The target was the copper chaperone PCu(A)C from an unclassified Bordetella.

Target sequence: MKQAIMLAGLLALPAAAAYAQGGGMPGMSPSATMHDMAPSQASAAPENVSIQGCWIRLLPGGAPSAGYFTVENSGNEPVSLVGVHTDAFGMAMLHQTRKDSKGMMGMSPVSDVPVPPKGRLAFAPGGYHVMLEKPTRPLHAGDKVALTLRLGGNRMLRTQCEARSPASAAK

Starting binder: SRREEFLRRLLRLNEKYRRAKARAAGDGPAAREAIRSAVRRDMARLAEEYPDLIDIALFMLYYILR

The two are predicted to dock like this:
């Protein structure tokens, strides 16, 4: 069984392996540290994708709220929305209203929402939305709520959304 | 307002079916399907009366049926 590993095994780590790779990024932010870097800083925000006009329709009585916005892709490549996160709700997911195979209107989660190159995609009542459940704090009309959209390629896009009462929901 | 009336009716349906689901707890699949059919029917009727608010009715339907 065990062997006091010779110092050769201990030395296999030291100078060579760690610093050979660390040296590959001189002057980079190595202290852009785990505590502050859920995503890579170099790819945190895509240059050609933006979110506009984000708002959240609140519902009372424990019913889910909905997030709506427009995604603009001014780039030459398609991008996909693949996830969503917020601290204001215990559950958030991308969702779509559509007809089922019996012609009935329904809604279901979606895992990938493509936005074409040079295109726009609306999250609007009756179509795509963010399903939002279990508020983590009381929310009122006028409150600002941050949503973080996850894109393909592990990129993220943060937006501020205005909460609205259901009586004043968008047209 | 019209939207407030819609929301009051929606919340009454939610409570109606919350109680129906509780009374049918432990019943078989046929009882659960009867409740689901009744919810769909009531929500379809509400959506016909308020076609501009169909998204909210569908959200509540999704919520009640799970």
């Amino acid at each position: 069984m065990k062997q006091a590993i010779m110092l050769a095994g201990l030395l296999a780590l030291p100078a060579a392996a760690a610093y050979a790779q660390g040296g590959g990024m001189p002057g980079m932010s190595p202290s852009a540290t785990m505590h502050d870097m859920a995503p890579s800083q170099a790819s945190a925000a895509p240059e050609n994708v933006s979110i506009q006009g984000c708002w959240i329709r609140l519902l009372p009585g424990g019913a889910p709220s909905a997030g709506y916005f427009t995604v603009e892709n001014s780039g030459n490549e398609p991008v996909s929305l693949v996830g969503v996160h917020t601290d204001a709700f215990g559950m958030a997911m991308l969702h779509q209203t559509r007809k089922d195979s019996k012609g009935m209107m329904g809604m279901s989660p979606v895992s990938d929402v493509p936005v074409p190159p040079k295109g726009r995609l609306a999250f609007a009542p009756g179509g795509y939305h963010v399903m939002l459940e279990k508020p983590t704090r009381p929310l009122h009309a006028g409150d600002k709520v941050a949503l973080t959209l996850r894109l393909g390629g592990n990129r993220m896009l943060r937006t501020q959304c205005e909460a609205r009462s259901p009586a004043s929901a968008a047209k | 307002s019209r939207r407030e009336e819609f929301l009051r009716r929606l919340l009454r349906l939610n409570e109606k079916y919350r109680r129906a689901k509780a009374r049918a707890a432990g019943d078989g699949p046929a009882a659960r399907e009867a409740i689901r059919s009744a919810v769909r029917r009531d929500m379809a009727r509400l959506a016909e009366e308020y076609p501009d608010l169909i998204d909210i009715a569908l959200f509540m339907l999704y919520y009640i049926l799970r």

All structures were computed, and every effect on binding reported here is a prediction from an interface score rather than an experimental result.

## Trial 1: positions 59 and 61

Mutating the binder's phenylalanine 59 to isoleucine and leucine 61 to glutamine gave a design superior by the score, which became the parent sequence. Both sites lay on the binder's third helix. Ile59 kept the ring's contacts with target Pro64, Met107 and Met131, gave up Arg57, Ala66 and His129, and reached Leu59. Gln61 hydrogen-bonded to the backbone of target Met105, where leucine had made no lasting contact. Either mutation may have supplied the gain.

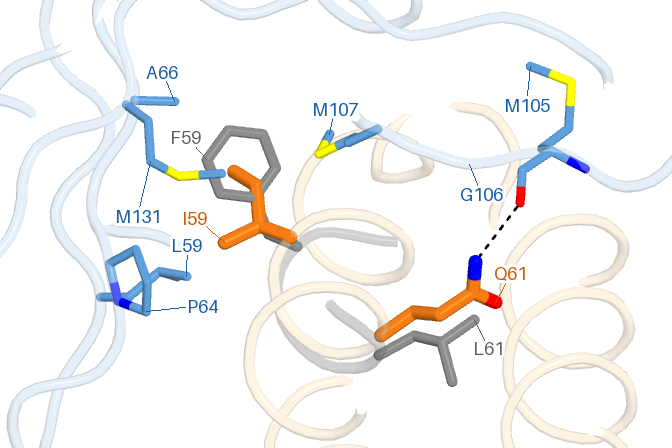
Phenylalanine 59 to isoleucine and leucine 61 to glutamine near target Leu59, Pro64, Met105 and Met107, with old side chains gray, new ones orange and target residues blue. The close-ups each come from a single predicted structure, whose polar contacts are dashed; the text counts only contacts that most of the models share.

## Trial 2: positions 40 and 66

Arginine 40 to leucine with arginine 66 to phenylalanine was far inferior by the score. Arg40, on the binder's second helix, had rested against target Met104, and the C-terminal Arg66 had formed a salt bridge with target Glu133. Neither hydrophobic replacement found a steady partner.

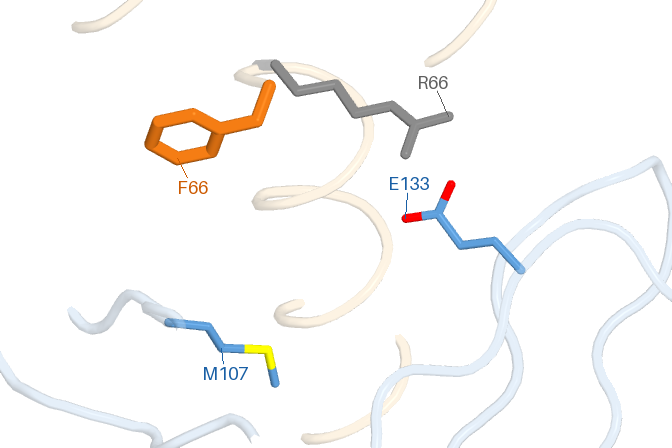
Arginine 66 to phenylalanine, with target Met107 and Glu133.

## Trial 3: positions 55 and 62

The score rated aspartate 55 to glutamate plus tyrosine 62 to serine inferior. On the third helix, the longer Glu55 still hydrogen-bonded to target Tyr68 and reached Thr97 and the Gly126 backbone, but lost the salt bridge to Arg57. Tyr62 had lain against target His95, Met107 and Met131, whereas the small serine only grazed Met107. Both losses plausibly mattered.

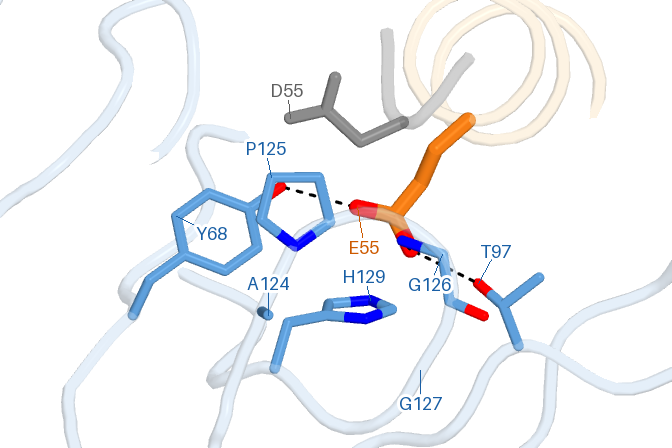
Aspartate 55 to glutamate, with target Tyr68, Thr97, Pro125 and Gly126.

## Trial 4: position 53

Leucine 53 to tyrosine proved inferior by the score. In the loop before the third helix, leucine had only brushed target Arg57, and tyrosine only brushed Ala167. Binder Arg40 also left target Met104, but these small shifts did not clearly explain the result.

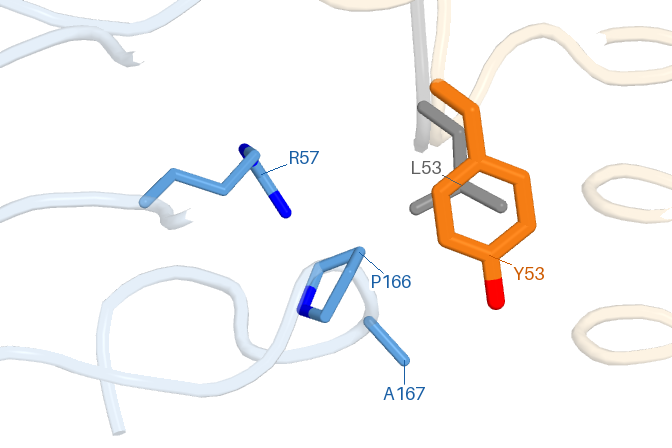
Leucine 53 to tyrosine, with target Arg57, Pro166 and Ala167.

## Trial 5: positions 53 and 58

Combining leucine 53 to alanine with leucine 58 to asparagine yielded a design inferior by the score. Ala53 had no steady partner. Leu58 had packed against target Met105 and Met107, but Asn58 kept only Met105, and binder Ile59 lost target Met131. A polar amide was probably a poor match for these methionines.

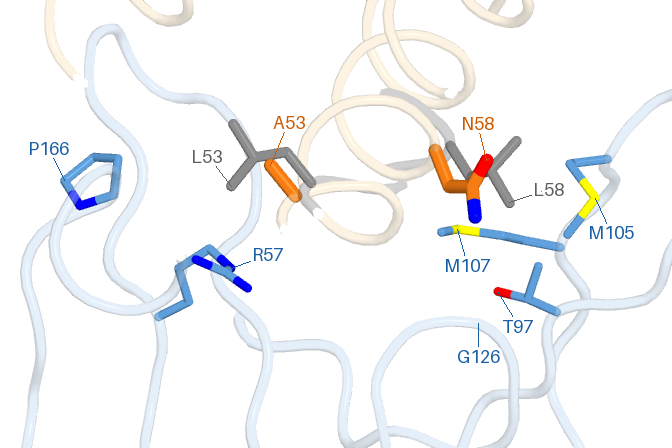
Leucine 58 to asparagine and leucine 53 to alanine, with target Arg57, Met105 and Met107.

## Trial 6: position 7

By the score, leucine 7 to isoleucine was inferior. Either residue, on the binder's first helix, packed against target Pro166. The losses lay elsewhere, between binder Arg40, Asp55 and Gln61 and target Met104, Tyr68 and Met105, respectively, hinting at a small shift of the whole binder.

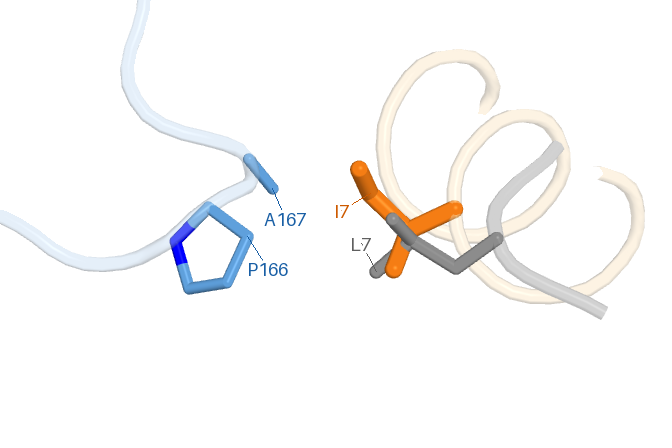
Leucine 7 to isoleucine, with target Pro166 and Ala167.

## Trial 7: positions 54 and 61

Isoleucine 54 to asparagine and glutamine 61 to tyrosine together were far inferior by the score. Asn54 lost a faint contact with target Gly126. Tyr61 only skimmed target Met105 and lacked glutamine's hydrogen bond to its backbone. That bond was the most evident loss, although the pairing left the cause uncertain.

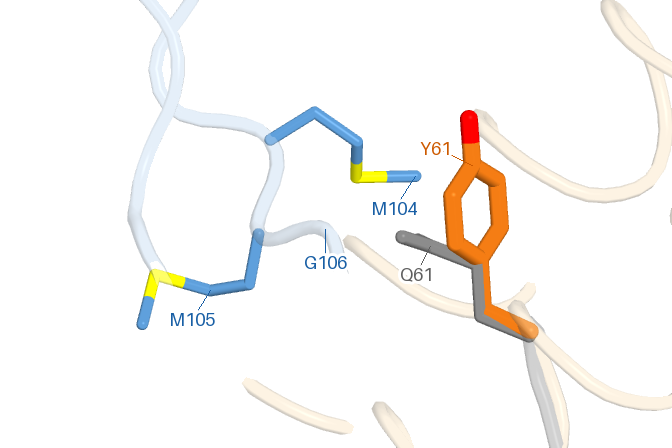
Glutamine 61 to tyrosine, with target Met104, Met105 and Gly106.

## Trial 8: position 62

Changing tyrosine 62 to histidine made the design inferior by the score. The smaller, more polar ring made only glancing contact with target His95, Met107 and Met131, and binder Ile59 also lost Met131. This single mutation suggested that the patch needed the bulk of tyrosine, in agreement with the serine result.

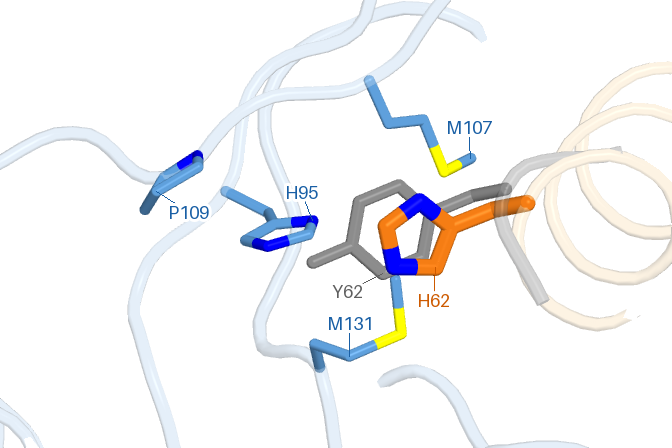
Tyrosine 62 to histidine, with target His95, Met107 and Met131.

## Trial 9: positions 55 and 66

Aspartate 55 to glutamate, now with arginine 66 to methionine, scored as inferior. Glu55 hydrogen-bonded to target Thr97, His129 and the Gly126 backbone, but no longer engaged Arg57 or Tyr68. The uncharged Met66 could not replace the pairing with target Glu133. The new hydrogen bonds apparently did not make up for the lost salt bridges.

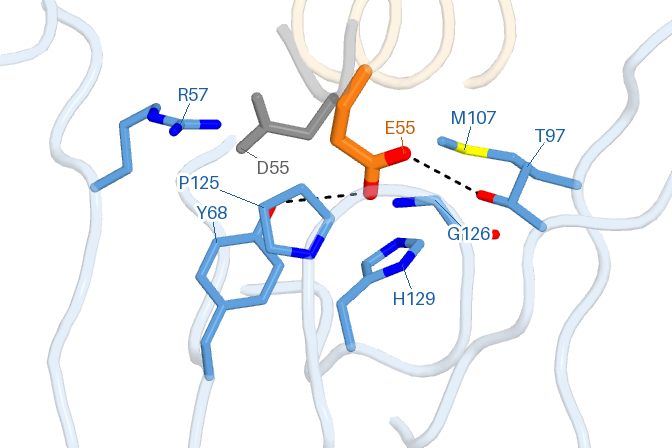
Aspartate 55 to glutamate, with target Arg57, Tyr68, Thr97 and His129.

## Trial 10: position 7

With leucine 7 to glutamate, the design was inferior by the score. Leucine had leaned on target Pro166, while glutamate made no stable contact. A carboxylate presumably had little to gain beside a nonpolar proline ring.

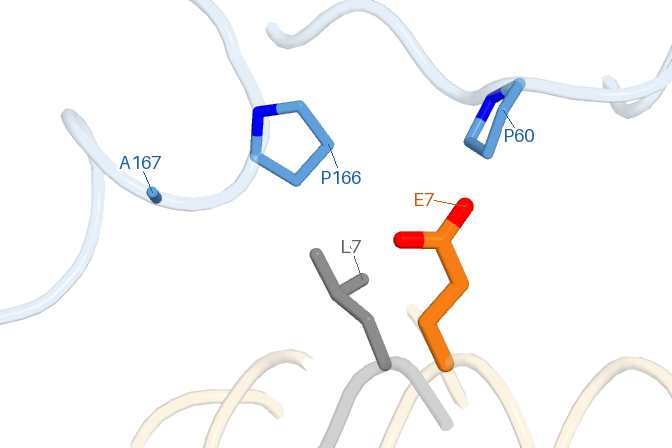
Leucine 7 to glutamate, with target Pro60, Pro166 and Ala167.

## Trial 11: positions 56 and 59

Isoleucine 56 to tyrosine paired with isoleucine 59 to serine came out inferior by the score. Tyr56 kept target Arg57 and Leu59 and added Pro166. Ser59 hydrogen-bonded to target Arg57 and still touched Met107, but left Leu59, Pro64 and Met131, while binder Asp55 lost its salt bridge. A small polar residue in this hydrophobic patch was the likelier liability.

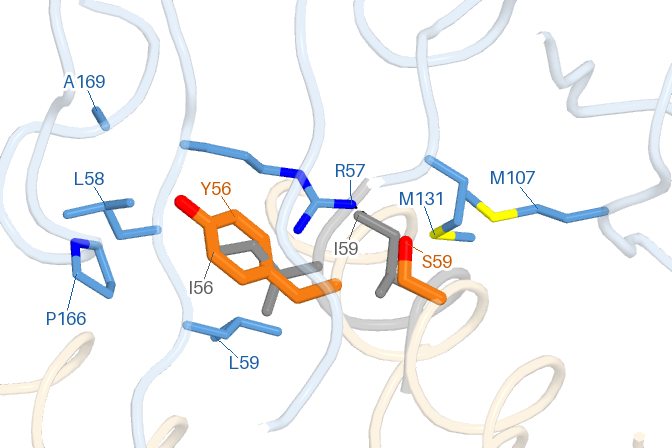
Isoleucine 59 to serine and isoleucine 56 to tyrosine, with target Arg57, Leu59, Met107 and Pro166.

## Trial 12: position 63

Tyrosine 63 to aspartate was superior by the score, and the mutation joined the parent sequence. Near the end of the third helix, tyrosine had covered target Ala63 and Pro64, whereas aspartate touched only Pro64. The contacts did not explain the gain, but the large ring was evidently dispensable.

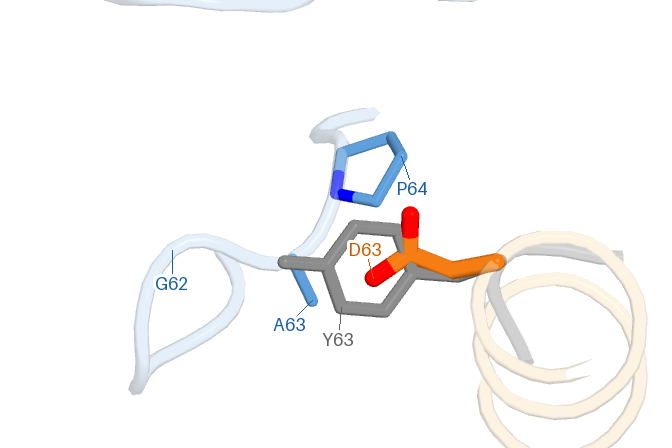
Tyrosine 63 to aspartate, with target Gly62, Ala63 and Pro64.

## Trial 13: positions 44 and 55

The score placed alanine 44 to isoleucine with aspartate 55 to asparagine as far inferior. On the second helix, Ile44 packed against target Met104, which alanine had scarcely reached. Asn55 stayed on target Pro125 and bonded to the Gly126 backbone, but lost both the Arg57 salt bridge and the Tyr68 hydrogen bond. Binder Asp63 also came close to the like-charged target Glu133. Because asparagine is nearly the size of aspartate, the missing charge was a likely cause, though it was not tested alone.

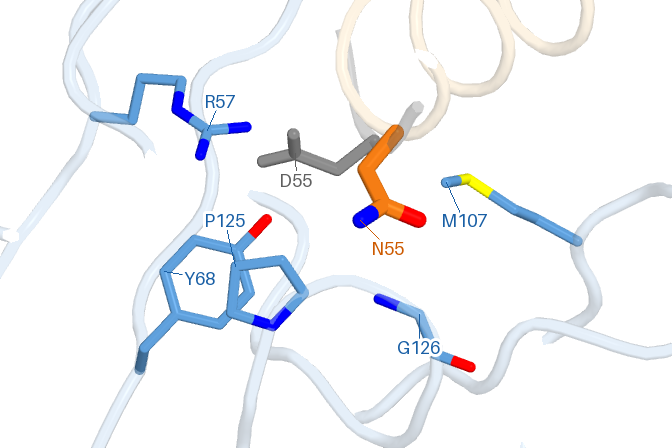
Aspartate 55 to asparagine, with target Arg57, Tyr68, Pro125 and Gly126.

## Trial 14: positions 52 and 66

Mutation of aspartate 52 to threonine and arginine 66 to leucine was inferior by the score. Either loop residue at binder position 52 only grazed target Arg57. Leu66, like phenylalanine and methionine before it, gave up the salt bridge to target Glu133 and found nothing in return, which made it the more probable cause.

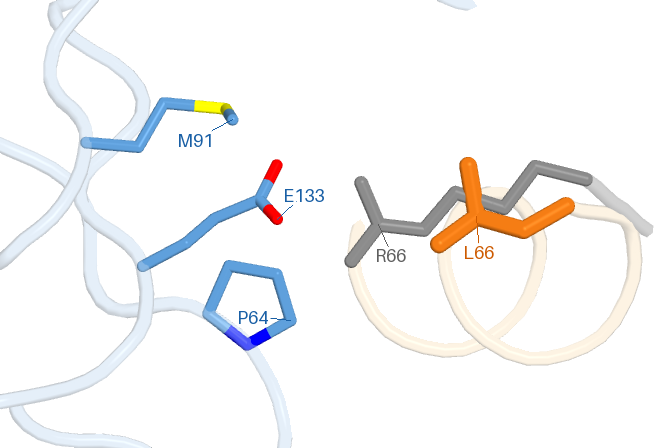
Arginine 66 to leucine, with target Pro64, Met91 and Glu133.

## Trial 15: positions 40 and 63

Arginine 40 to histidine together with aspartate 63 to arginine gave a result inferior by the score. His40 kept target Met104 but lacked the salt bridge that Arg40 made with target Asp100 in this parent sequence. Arg63 kept target Pro64 and added Ala63 and a hydrogen bond to the Gly61 backbone. The lost bridge or the charge reversal could have outweighed those additions.

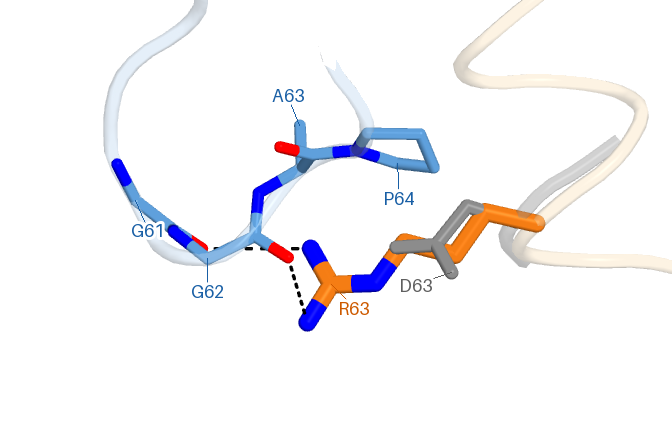
Aspartate 63 to arginine, with target Gly61, Ala63 and Pro64.

## Trial 16: position 7

Leucine 7 to isoleucine, repeated in the parent sequence carrying Asp63, was about equal by the score and was not kept. Ile7 lightly touched target Pro60, Pro166 and Ala167, and binder Leu11 settled against Pro60. The distant losses of trial 6 did not recur, so the effect of this swap seemed to depend on its background.

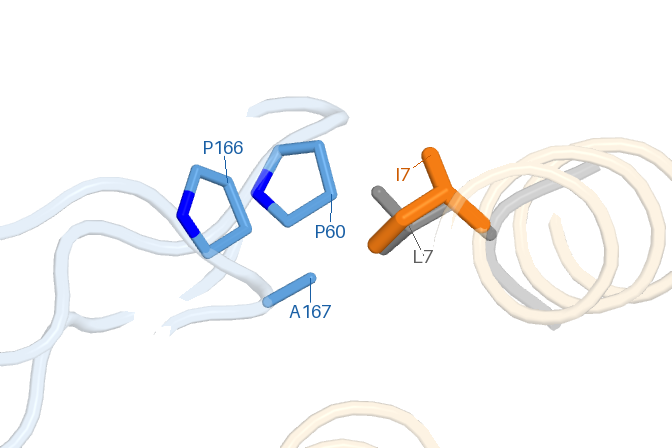
Leucine 7 to isoleucine, with target Pro60, Pro166 and Ala167.

## Trial 17: position 11

Leucine 11 to asparagine left the score essentially unchanged, and the parent sequence stood. This first-helix leucine had hardly reached target Pro60, and asparagine had no steady partner. The position appeared peripheral enough to tolerate a polar residue.

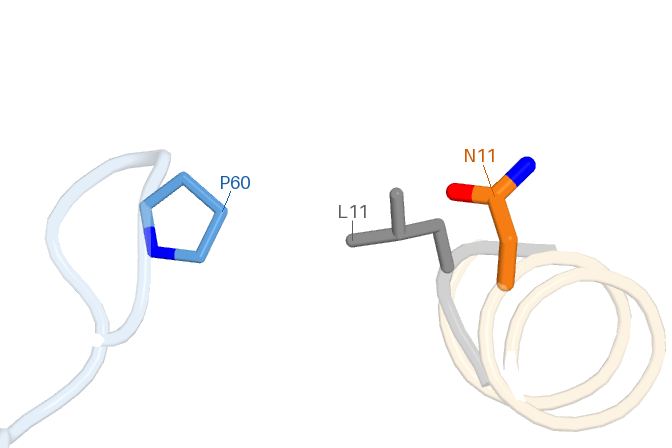
Leucine 11 to asparagine, with target Pro60.

## Trial 18: positions 57 and 60

Alanine 57 to proline with methionine 60 to phenylalanine proved superior by the score, and both entered the parent sequence. Neither residue at binder position 57 held a contact with the target. Met60 had touched only target Ala63, whereas Phe60 spread across Leu59, Pro60 and Ala63. Binder Ile54 also gained target Pro125. The ring's wider cover of a nonpolar loop was a plausible explanation, but the proline may have helped by shaping the start of the third helix.

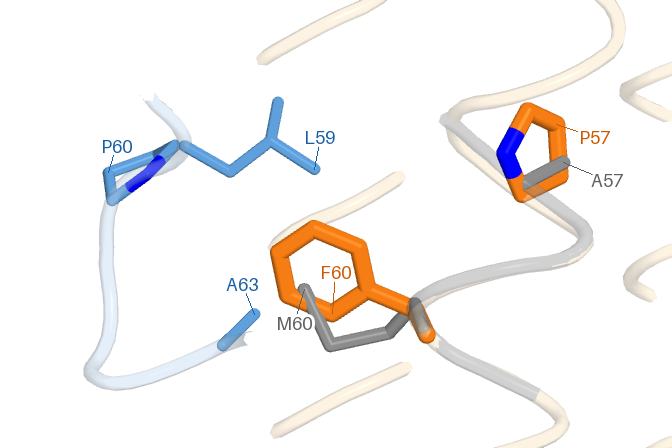
Methionine 60 to phenylalanine and alanine 57 to proline, with target Leu59, Pro60 and Ala63.

## Trial 19: positions 40 and 63

Arginine 40 to histidine with aspartate 63 to methionine was comparable by the score and was not carried forward. His40 again kept target Met104 without the Asp100 salt bridge. Met63 lay against target Ala63 and Pro64, while binder Phe60 lost Pro60. Comparison with trial 15 suggested that methionine suited position 63 more than arginine did, although the parent sequences differed.

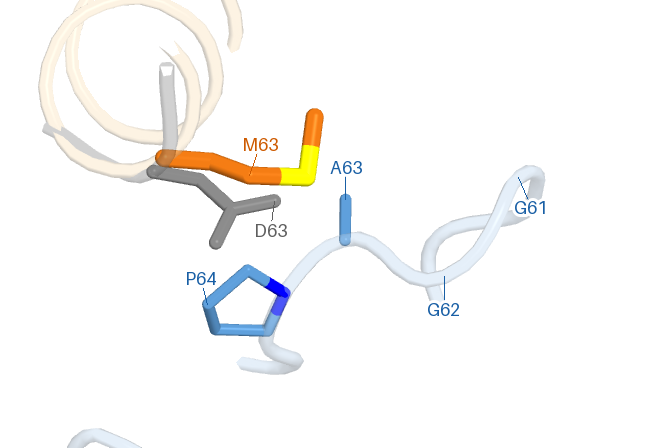
Aspartate 63 to methionine, with target Gly62, Ala63 and Pro64.

## What the predictions favored

The best design came from trial 18. It carried Pro57, Ile59, Phe60, Gln61 and Asp63, was far superior to the starting binder by the score, and had a confidently predicted interface.

Final binder: SRREEFLRRLLRLNEKYRRAKARAAGDGPAAREAIRSAVRRDMARLAEEYPDLIDIPLIFQYDILR

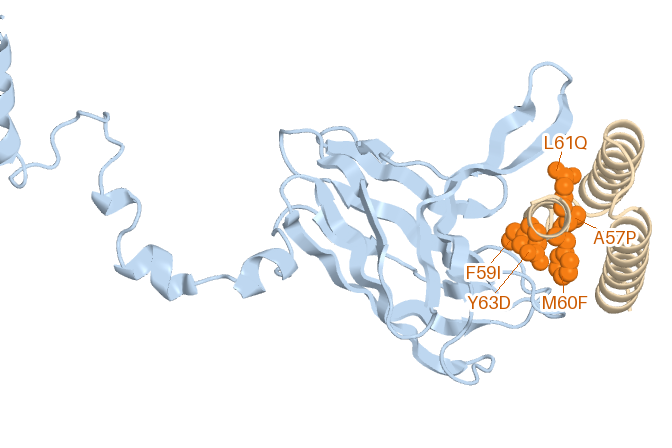
The final complex, with the target pale blue, the binder pale orange and side chains that differ from the start as orange spheres.

The predictions favored a third helix that laid hydrophobic side chains across the target's nonpolar strands and loop. Binder Leu58 met target Met105, Ile56 and Ile59 shared target Leu59, and Ile59 also reached Pro64 and Met107. Aromatic rings suited binder position 60, over target Leu59, Pro60 and Ala63, and position 62, against target His95, Met107 and Met131.

Around this core, the favored design kept a short acid at binder position 55 for target Arg57 and Tyr68, arginine at 66 for target Glu133, and glutamine at 61 for the target's Met105 backbone. These preferences were inferred from paired mutations. Binder Arg40 paired with target Asp100, though histidine was tolerated there in one combination. Binder position 63 favored aspartate over tyrosine, and position 11 was permissive.

The predictions argued against smaller, more polar residues at binder positions 58, 59 and 62, lengthening or neutralizing Asp55, and making position 66 hydrophobic. Glutamate at 7 and tyrosine at 53 were also disfavored.